# Interface mutations in a minibinder against a bacterial DUF5615 protein

The target is a bacterial DUF5615 domain-containing protein, or possibly one domain of it.

Target sequence: MTPTARLLLDQGLPRSAAERLRAAGVDATHVAELGMWAALDEEILERARQSGQVVVTLDADFHALLAVAGASAPSVLRLRVERLNGDACAKLILDVLAGCGAELVAGAAATADLTRVRLRRLPLTDHGS

Its binding site is an arginine-rich strand flanked by helical and loop residues. The binder is a 63-residue miniprotein.

Starting sequence: SREEKRRIVDFKRREASRIADFLRSVGIAATLEMEQDMKTLATKITLEIPEDALRKLERILAQ

Structure prediction before any mutation:
């Protein structure tokens, strides 16, 4: 049994998506549930790294931050979708986990829409020291 | 079966990961990329090596 990804959803996602994911058995937390309503992207990334979580977001900025830092963690799943409610977001996330969960546990930057997942293993830069 | 298809995909992922890890251990920047169709589960796995890194690889292989 491959370890299941643990998720931290940022402010851009519906809070109800985290509830739906938990009902489906996924360890998922929304940043609002941690009192992180106004948290910066860097703060969300650091919390997820410390907690062993995957960040889920609609925003491209998280991947850019991983690339600049040359980071191997945390994984970031970016959803390239518009106007999905919590149920639809949760379903998309569950579909991504079913296909790419192992990579997200291992360290990856992923982008998903309703038809496709694209993923790169971290780090996104190869100029580490 | 779905489990059998998953095992085949996992095997391909592991092999690509081993190659990427080896290249990185000798200082070659290599990135594992994956693209999966969510309905059919068709999966494309590629190993991306930047052009600058290719010159480094050529020097290593020529030693």
């Amino acid at each position: 049994m491959t370890p299941t990804a643990r998720l931290l959803l940022d402010q851009g996602l519906p809070r109800s998506a985290a509830e739906r994911l938990r009902a489906a058995g996924v360890d998922a937390t929304h940043v609002a549930e941690l009192g992180m309503w106004a948290a910066l992207d860097e703060e969300i990334l650091e919390r997820a790294r410390q907690s062993g979580q995957v960040v889920v977001t609609l925003d491209a900025d998280f991947h850019a931050l991983l690339a600049v830092a040359g980071a191997s963690a945390p994984s970031v799943l970016r959803l390239r979708v518009e106007r999905l409610n919590g149920d639809a977001c949760a379903k998309l996330i569950l579909d991504v986990l079913a296909g790419c969960g192992a990579e997200l546990v291992a360290g990856a930057a992923a982008t998903a829409d309703l038809t496709r997942v694209r993923l790169r293993r971290l780090p996104l830069t190869d100029h580490g020291s | 079966s779905r489990e059998e298809k998953r095992r085949i995909v996992d095997f391909k992922r592991r092999e690509a990961s081993r190659i990427a890890d080896f290249l990185r251990s000798v200082g070659i920047a290599a990135t594992l990329e994956m693209e999966q169709d969510m309905k059919t589960l068709a999966t494309k796995i590629t190993l991306e090596i930047p052009e600058d890194a290719l010159r480094k690889l050529e020097r290593i292989l020529a030693q």

The binder's first strand pairs with the target backbone at V117, L119 and R121, while its first helix lies against target G99 and E103. Throughout, residues numbered 92 and above belong to the target, and all others to the binder. All structures and outcomes are computed predictions rather than measurements, so real binding may differ. Each mutant is made from and compared with the best design so far, the incumbent.

## 1. M34->N and E35->Y

In the binder's first strand, M34 rests against target C100, E103 and L119, and E35 forms salt bridges with R116 and R118. Replacing both is expected to hurt, and the starting design remains the incumbent. The mutant cannot be placed reliably on the target, so its contacts are unknown. Losing either nonpolar contact or charge pairing could be responsible.

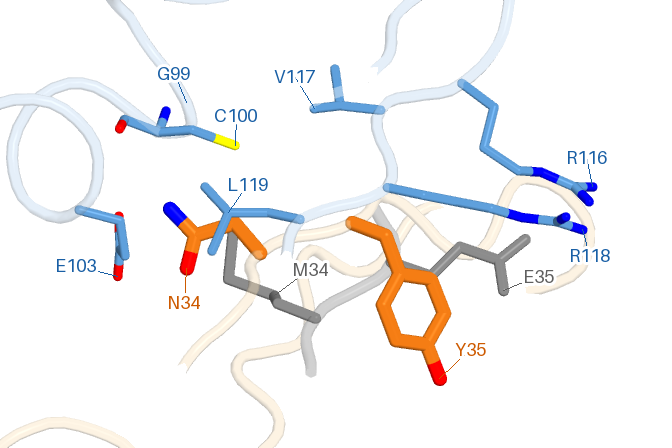
M34->N and E35->Y overlaid on the earlier pose, with old side chains gray, new ones orange and target residues, including E103 and R116 to L119, blue. Here and below, any dashes link polar atoms that lie close in one sampled model; the text follows the consensus of the predictions, so the two can differ.

## 2. A30->H and M34->I

Loop residue A30 has no steady target contact, whereas M34 touches C100, E103 and L119. This pair is predicted to be advantageous and is carried forward. H30 grazes H127, and I34 leaves C100 but keeps E103 and L119, including the backbone hydrogen bond to L119. Binder E33 gains a salt bridge with R118 as E48 loses one with R120. Isoleucine's preference for strands may contribute, although neither mutation is isolated.

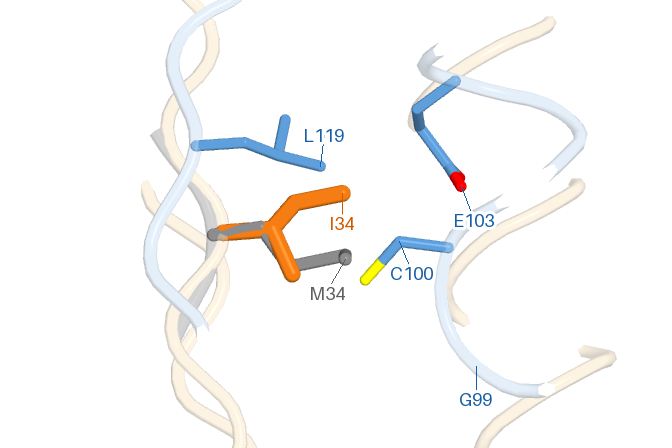
M34->I beside target G99, C100, E103 and L119.

## 3. R6->K

R6, in the first helix, makes only glancing contact with target A98. With lysine, predicted affinity rises, and the mutant becomes the incumbent. K6 is just as peripheral. Elsewhere, binder R13 gains contact with C100 and S17 loses a hydrogen bond to E103, but these shifts do not clearly explain the gain.

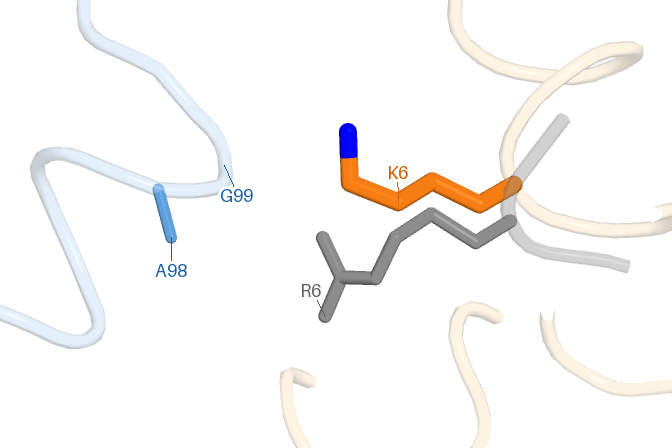
R6->K near target A98 and G99.

## 4. I34->T and D37->P

I34 lies against E103 and L119, and D37, further along the strand, brushes T115. The combination is predicted to be highly damaging and is dropped. T34 keeps L119 but loses E103, while P37 only skims T115 and R116. Threonine offers less nonpolar surface, and proline may distort the end of the strand; either could contribute.

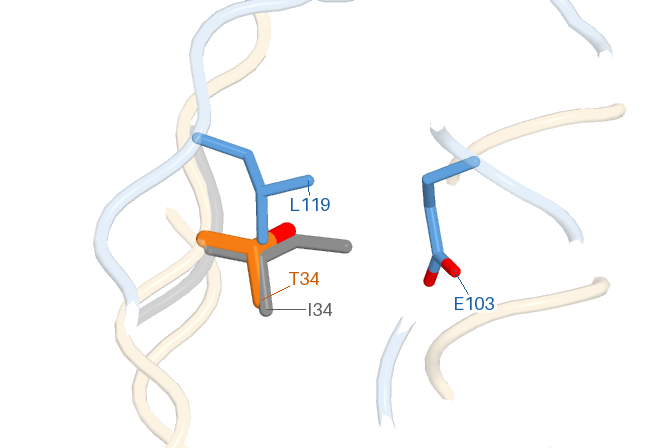
I34->T with target E103 and L119.

## 5. L32->Y

Strand residue L32 leans on target R121 and hydrogen-bonds to its backbone. Predicted affinity falls sharply with tyrosine, so leucine stays. Y32 retains both interactions, but binder R13 loses C100 and M38 trades V96 for V117. The local contacts do not explain the drop, though the larger ring may shift how the binder sits.

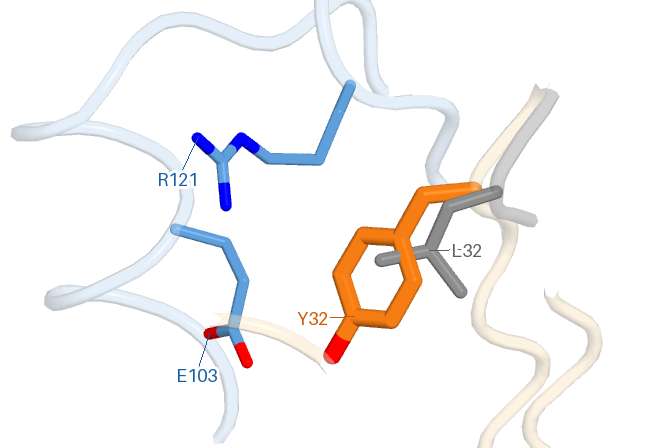
L32->Y alongside target E103 and R121.

## 6. S17->D and R24->Y

On the first helix, S17 hydrogen-bonds to R121, while R24 sits near that like charge and bonds to the L122 backbone. These mutations are expected to hurt greatly, and neither is kept. D17 forms a salt bridge with R121 and Y24 meets P123, but the hydrogen bonds from R24 to L122 and from R13 to G99 disappear. Those losses, or repulsion between D17 and target E103, may outweigh the new charge pair.

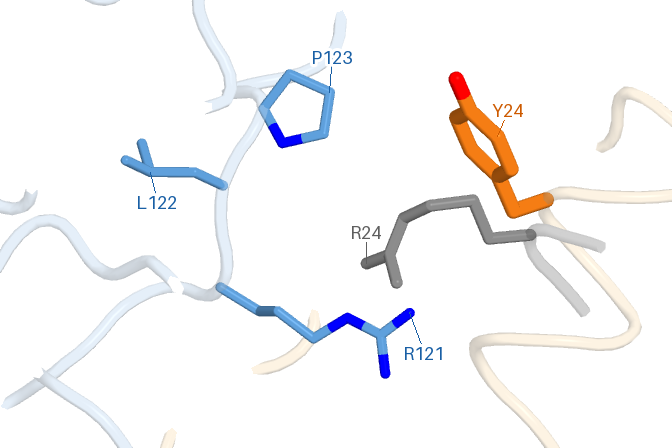
R24->Y next to target R121, L122 and P123.

## 7. E33->S

From the binder strand, E33 forms salt bridges with R118 and R120. Serine is predicted to be damaging, leaving the incumbent unchanged. S33 scarcely reaches L119 and R120. The likely cost is the loss of a long acidic side chain that complements the target's arginines.

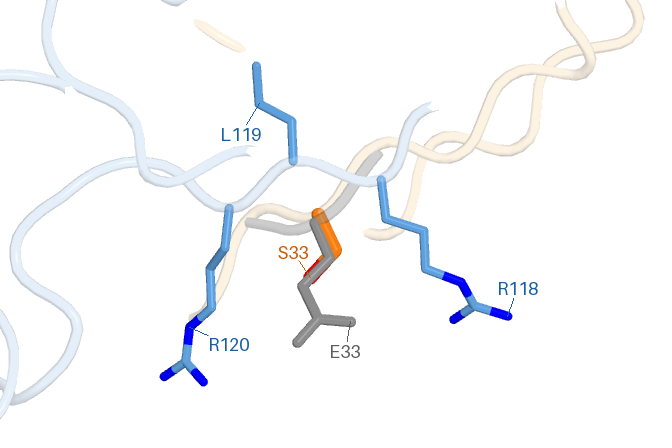
E33->S opposite target R118, L119 and R120.

## 8. R13->N

Helix residue R13 hydrogen-bonds to the G99 backbone, touches C100 and forms a salt bridge with E103. Predicted affinity falls with asparagine, which is not retained. N13 preserves the G99 bond and contacts E103, but a neutral amide cannot form the salt bridge. This suggests that positive charge matters here.

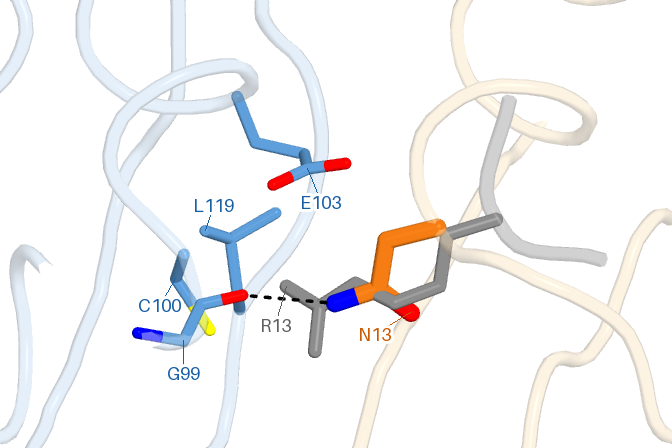
R13->N with target G99, C100, E103 and L119.

## 9. D21->E

D21 pairs with the charge of target R121 from the first helix. Lengthening it to glutamate is expected to hurt substantially, so aspartate remains. E21 loses the salt bridge and makes only marginal contact with R121. Since the charge is unchanged, the interaction probably depends on precise placement of the carboxylate.

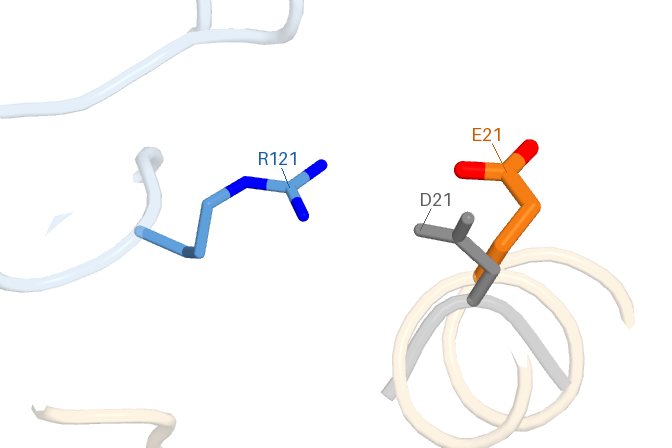
D21->E beside target R121.

## 10. A29->Q and E35->Y

Loop residue A29 has no consistent partner, while E35 pairs with R116 and R118. The mutant is predicted to be damaging and is set aside. Q29 reaches D126, but Y35 loses the salt bridges and only brushes V117 and R118. Both mutants carrying Y35 so far fare worse, consistent with a preference for an acid, although each includes another mutation.

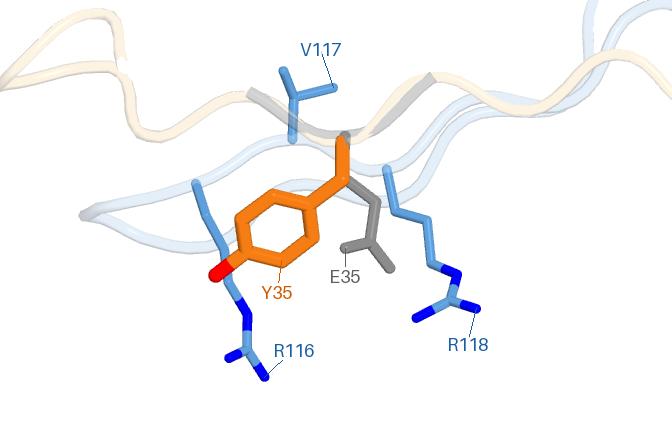
E35->Y facing target R116, V117 and R118.

## 11. T31->H and M38->H

T31 lightly touches R120, and M38, in the loop after the strand, nestles among D95, V96, T115 and R116. Predicted affinity falls steeply, and the incumbent stands. H31 hydrogen-bonds to R120 and D126, while binder E33 loses its R120 salt bridge. H38 bonds to the D113 backbone but leaves D95 and V96. The new polar contacts may be worth less than those they displace.

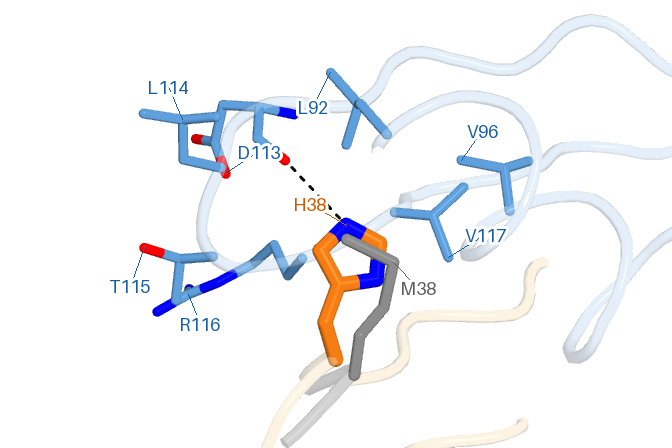
M38->H among target L92, V96 and D113 to V117.

## 12. R13->P and T31->S

R13 engages G99, C100 and E103, whereas T31 merely grazes R120. Together, the mutations are expected to hurt severely and are discarded. P13 retains only faint contact with E103, and S31 has no stable partner. Proline removes the charge and may disrupt the helix, making it the likelier cause, though its effect is not isolated.

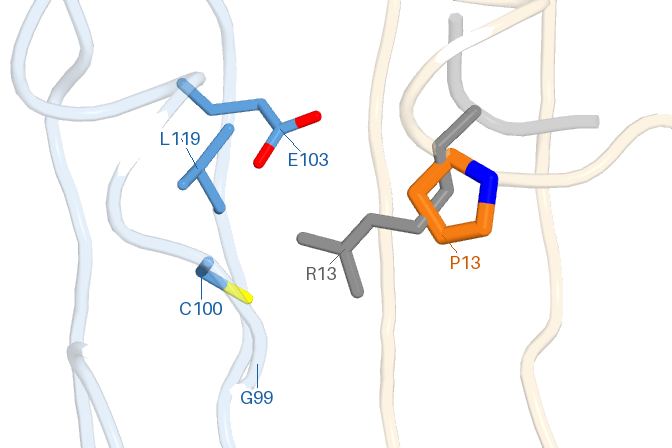
R13->P near target G99, C100, E103 and L119.

## 13. R13->K and S17->W

R13 engages G99, C100 and E103, and S17, a helical turn away, hydrogen-bonds to R121. This pair is expected to help and gives the new incumbent. K13 preserves the G99 hydrogen bond and the E103 salt bridge. W17 spreads across E103, A106, L119 and R121, and binder A20 also meets R121. The broad indole ring plausibly buries surface that serine cannot reach, but the gain belongs to the pair.

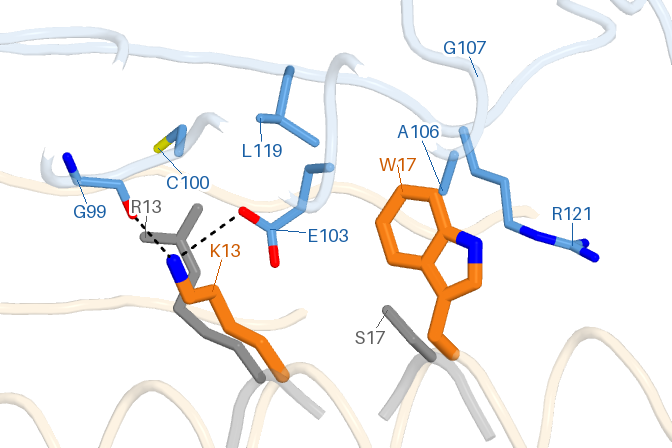
R13->K and S17->W with target residues including G99, E103, A106, L119 and R121.

## 14. E33->S and D37->L

In this incumbent, E33 forms a salt bridge with R120, and D37 with R116. Replacing both is predicted to be tolerated, with no clear gain, so neither mutation is adopted. S33 makes little contact, L37 lies against R116, and binder M38 adds L92 and L114. Because E33->S alone was unfavorable earlier, the added nonpolar contact may compensate, or E33 may matter less in this background.

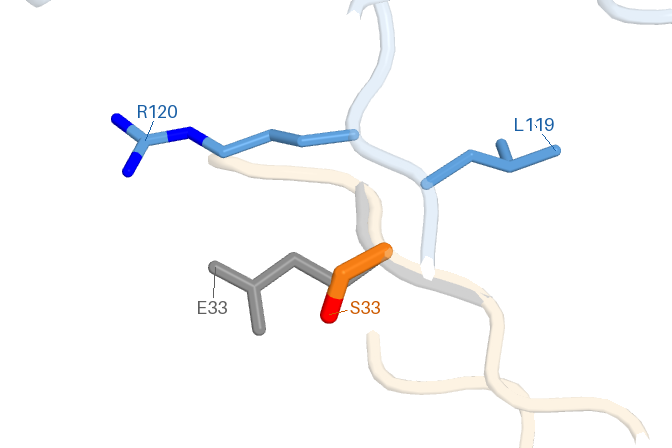
E33->S beside target L119 and R120.

## 15. K6->F and D21->L

K6 skims A98, and D21 holds its salt bridge with R121. The mutant is predicted to be strongly damaging and is not kept. F6 has no steady contact, and L21 touches R121 without pairing with its charge. Binder W17 also trades L119 for A108, and E33 loses its R120 salt bridge. As with D21->E, losing the R121 charge pair is a plausible cause, though F6 may contribute.

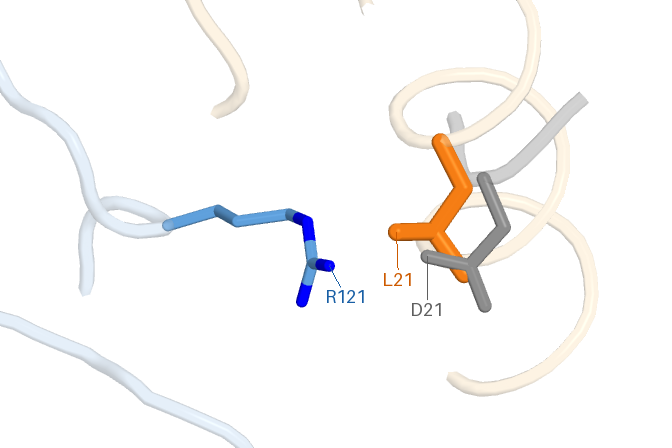
D21->L next to target R121.

## 16. Q36->S and M38->E

Q36 pairs with the V117 backbone, while M38 bonds to the T115 backbone and also contacts D95, V96, R116 and V117. Predicted affinity falls markedly, and the incumbent is retained. No dependable bound arrangement emerges, so any explanation is tentative. Glutamate may be poorly suited to a site bordered by nonpolar V96 and acidic D95.

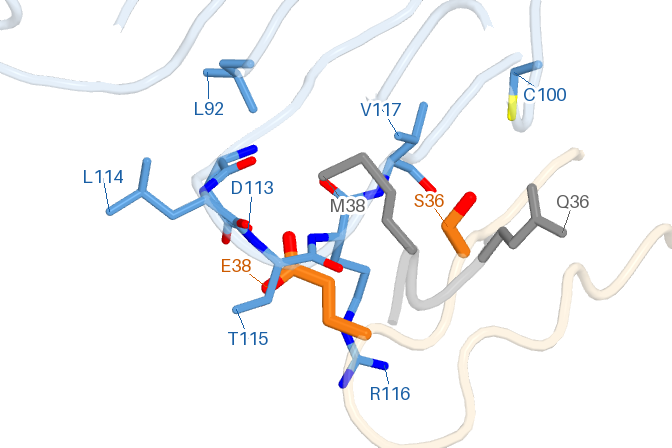
Q36->S and M38->E overlaid on the earlier pose, with target L92, C100 and D113 to V117.

## 17. D37->S and K39->Y

D37 pairs with R116, and loop residue K39 brushes T115. Predicted affinity is essentially unchanged, so the incumbent stays. S37 gives up the salt bridge, Y39 remains at the fringe of T115, and binder M38 gains L92. Together with the L37 mutant, this suggests that the charge at position 37 is dispensable.

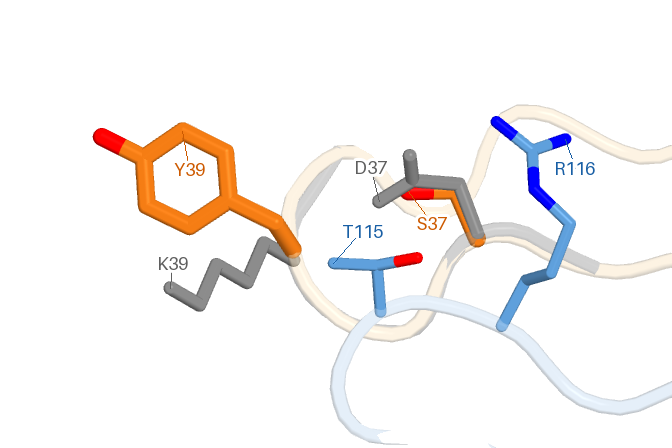
D37->S and K39->Y near target T115 and R116.

## 18. L32->E and M38->Y

L32 rests on R121 and bonds to its backbone, while M38 sits between target D95 and V96 on one side and T115 to V117 on the other. The pair is expected to hurt considerably and is not adopted. E32 gains a salt bridge with R121 but loses the backbone bond and close packing. Y38 extends to L92 and L114, while binder W17 loses A106 and A20 loses R121. Weakened strand pairing or displacement by the larger ring could explain the result.

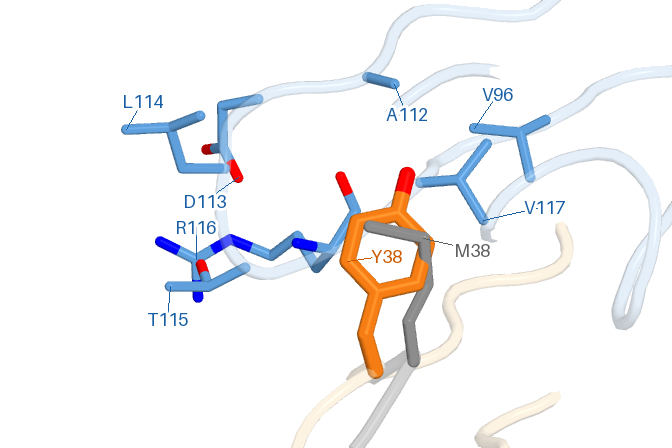
M38->Y among target V96 and A112 to V117.

## The final design and the target's preferences

The best design overall is mutant 13, which carries R6->K, R13->K, S17->W, A30->H and M34->I. It is predicted to bind far better than the starting design, and its interface is modelled with confidence.

Final sequence: SREEKKRIVDFKKREAWRIADFLRSVGIAHTLEIEQDMKTLATKITLEIPEDALRKLERILAQ

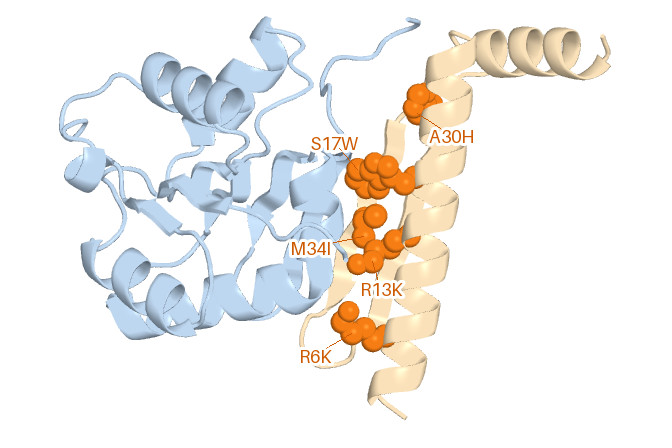
The final complex, with the target pale blue, the binder pale orange and side chains that differ from the start shown as orange spheres.

The predictions favor a binder whose residues 32, 34, 36 and 38 pair with the target backbone at R121, L119, V117 and T115. The preferred side chains along this stretch are nonpolar and nonaromatic at L32, I34 and M38, and acidic at E33 and E35, which face the target's arginines. Position 37 appears more permissive, accepting leucine or serine in the combinations tried.

On the binder helix, the predictions favor a positive residue at 13 for target E103, tryptophan at 17 over A106 and L119, and specifically aspartate at 21 for R121. Lysine is preferred to arginine at 6, without an evident structural reason.

The predictions argue against proline in the contacting helix or strand, small polar residues at 34, tyrosine at 35, and acidic or aromatic replacements at 32 and 38. Many of these preferences rest on paired mutations and are correspondingly less certain. Across the series, a new hydrogen bond or salt bridge is seldom expected to help when it comes at the expense of the existing backbone bonds and nonpolar fit.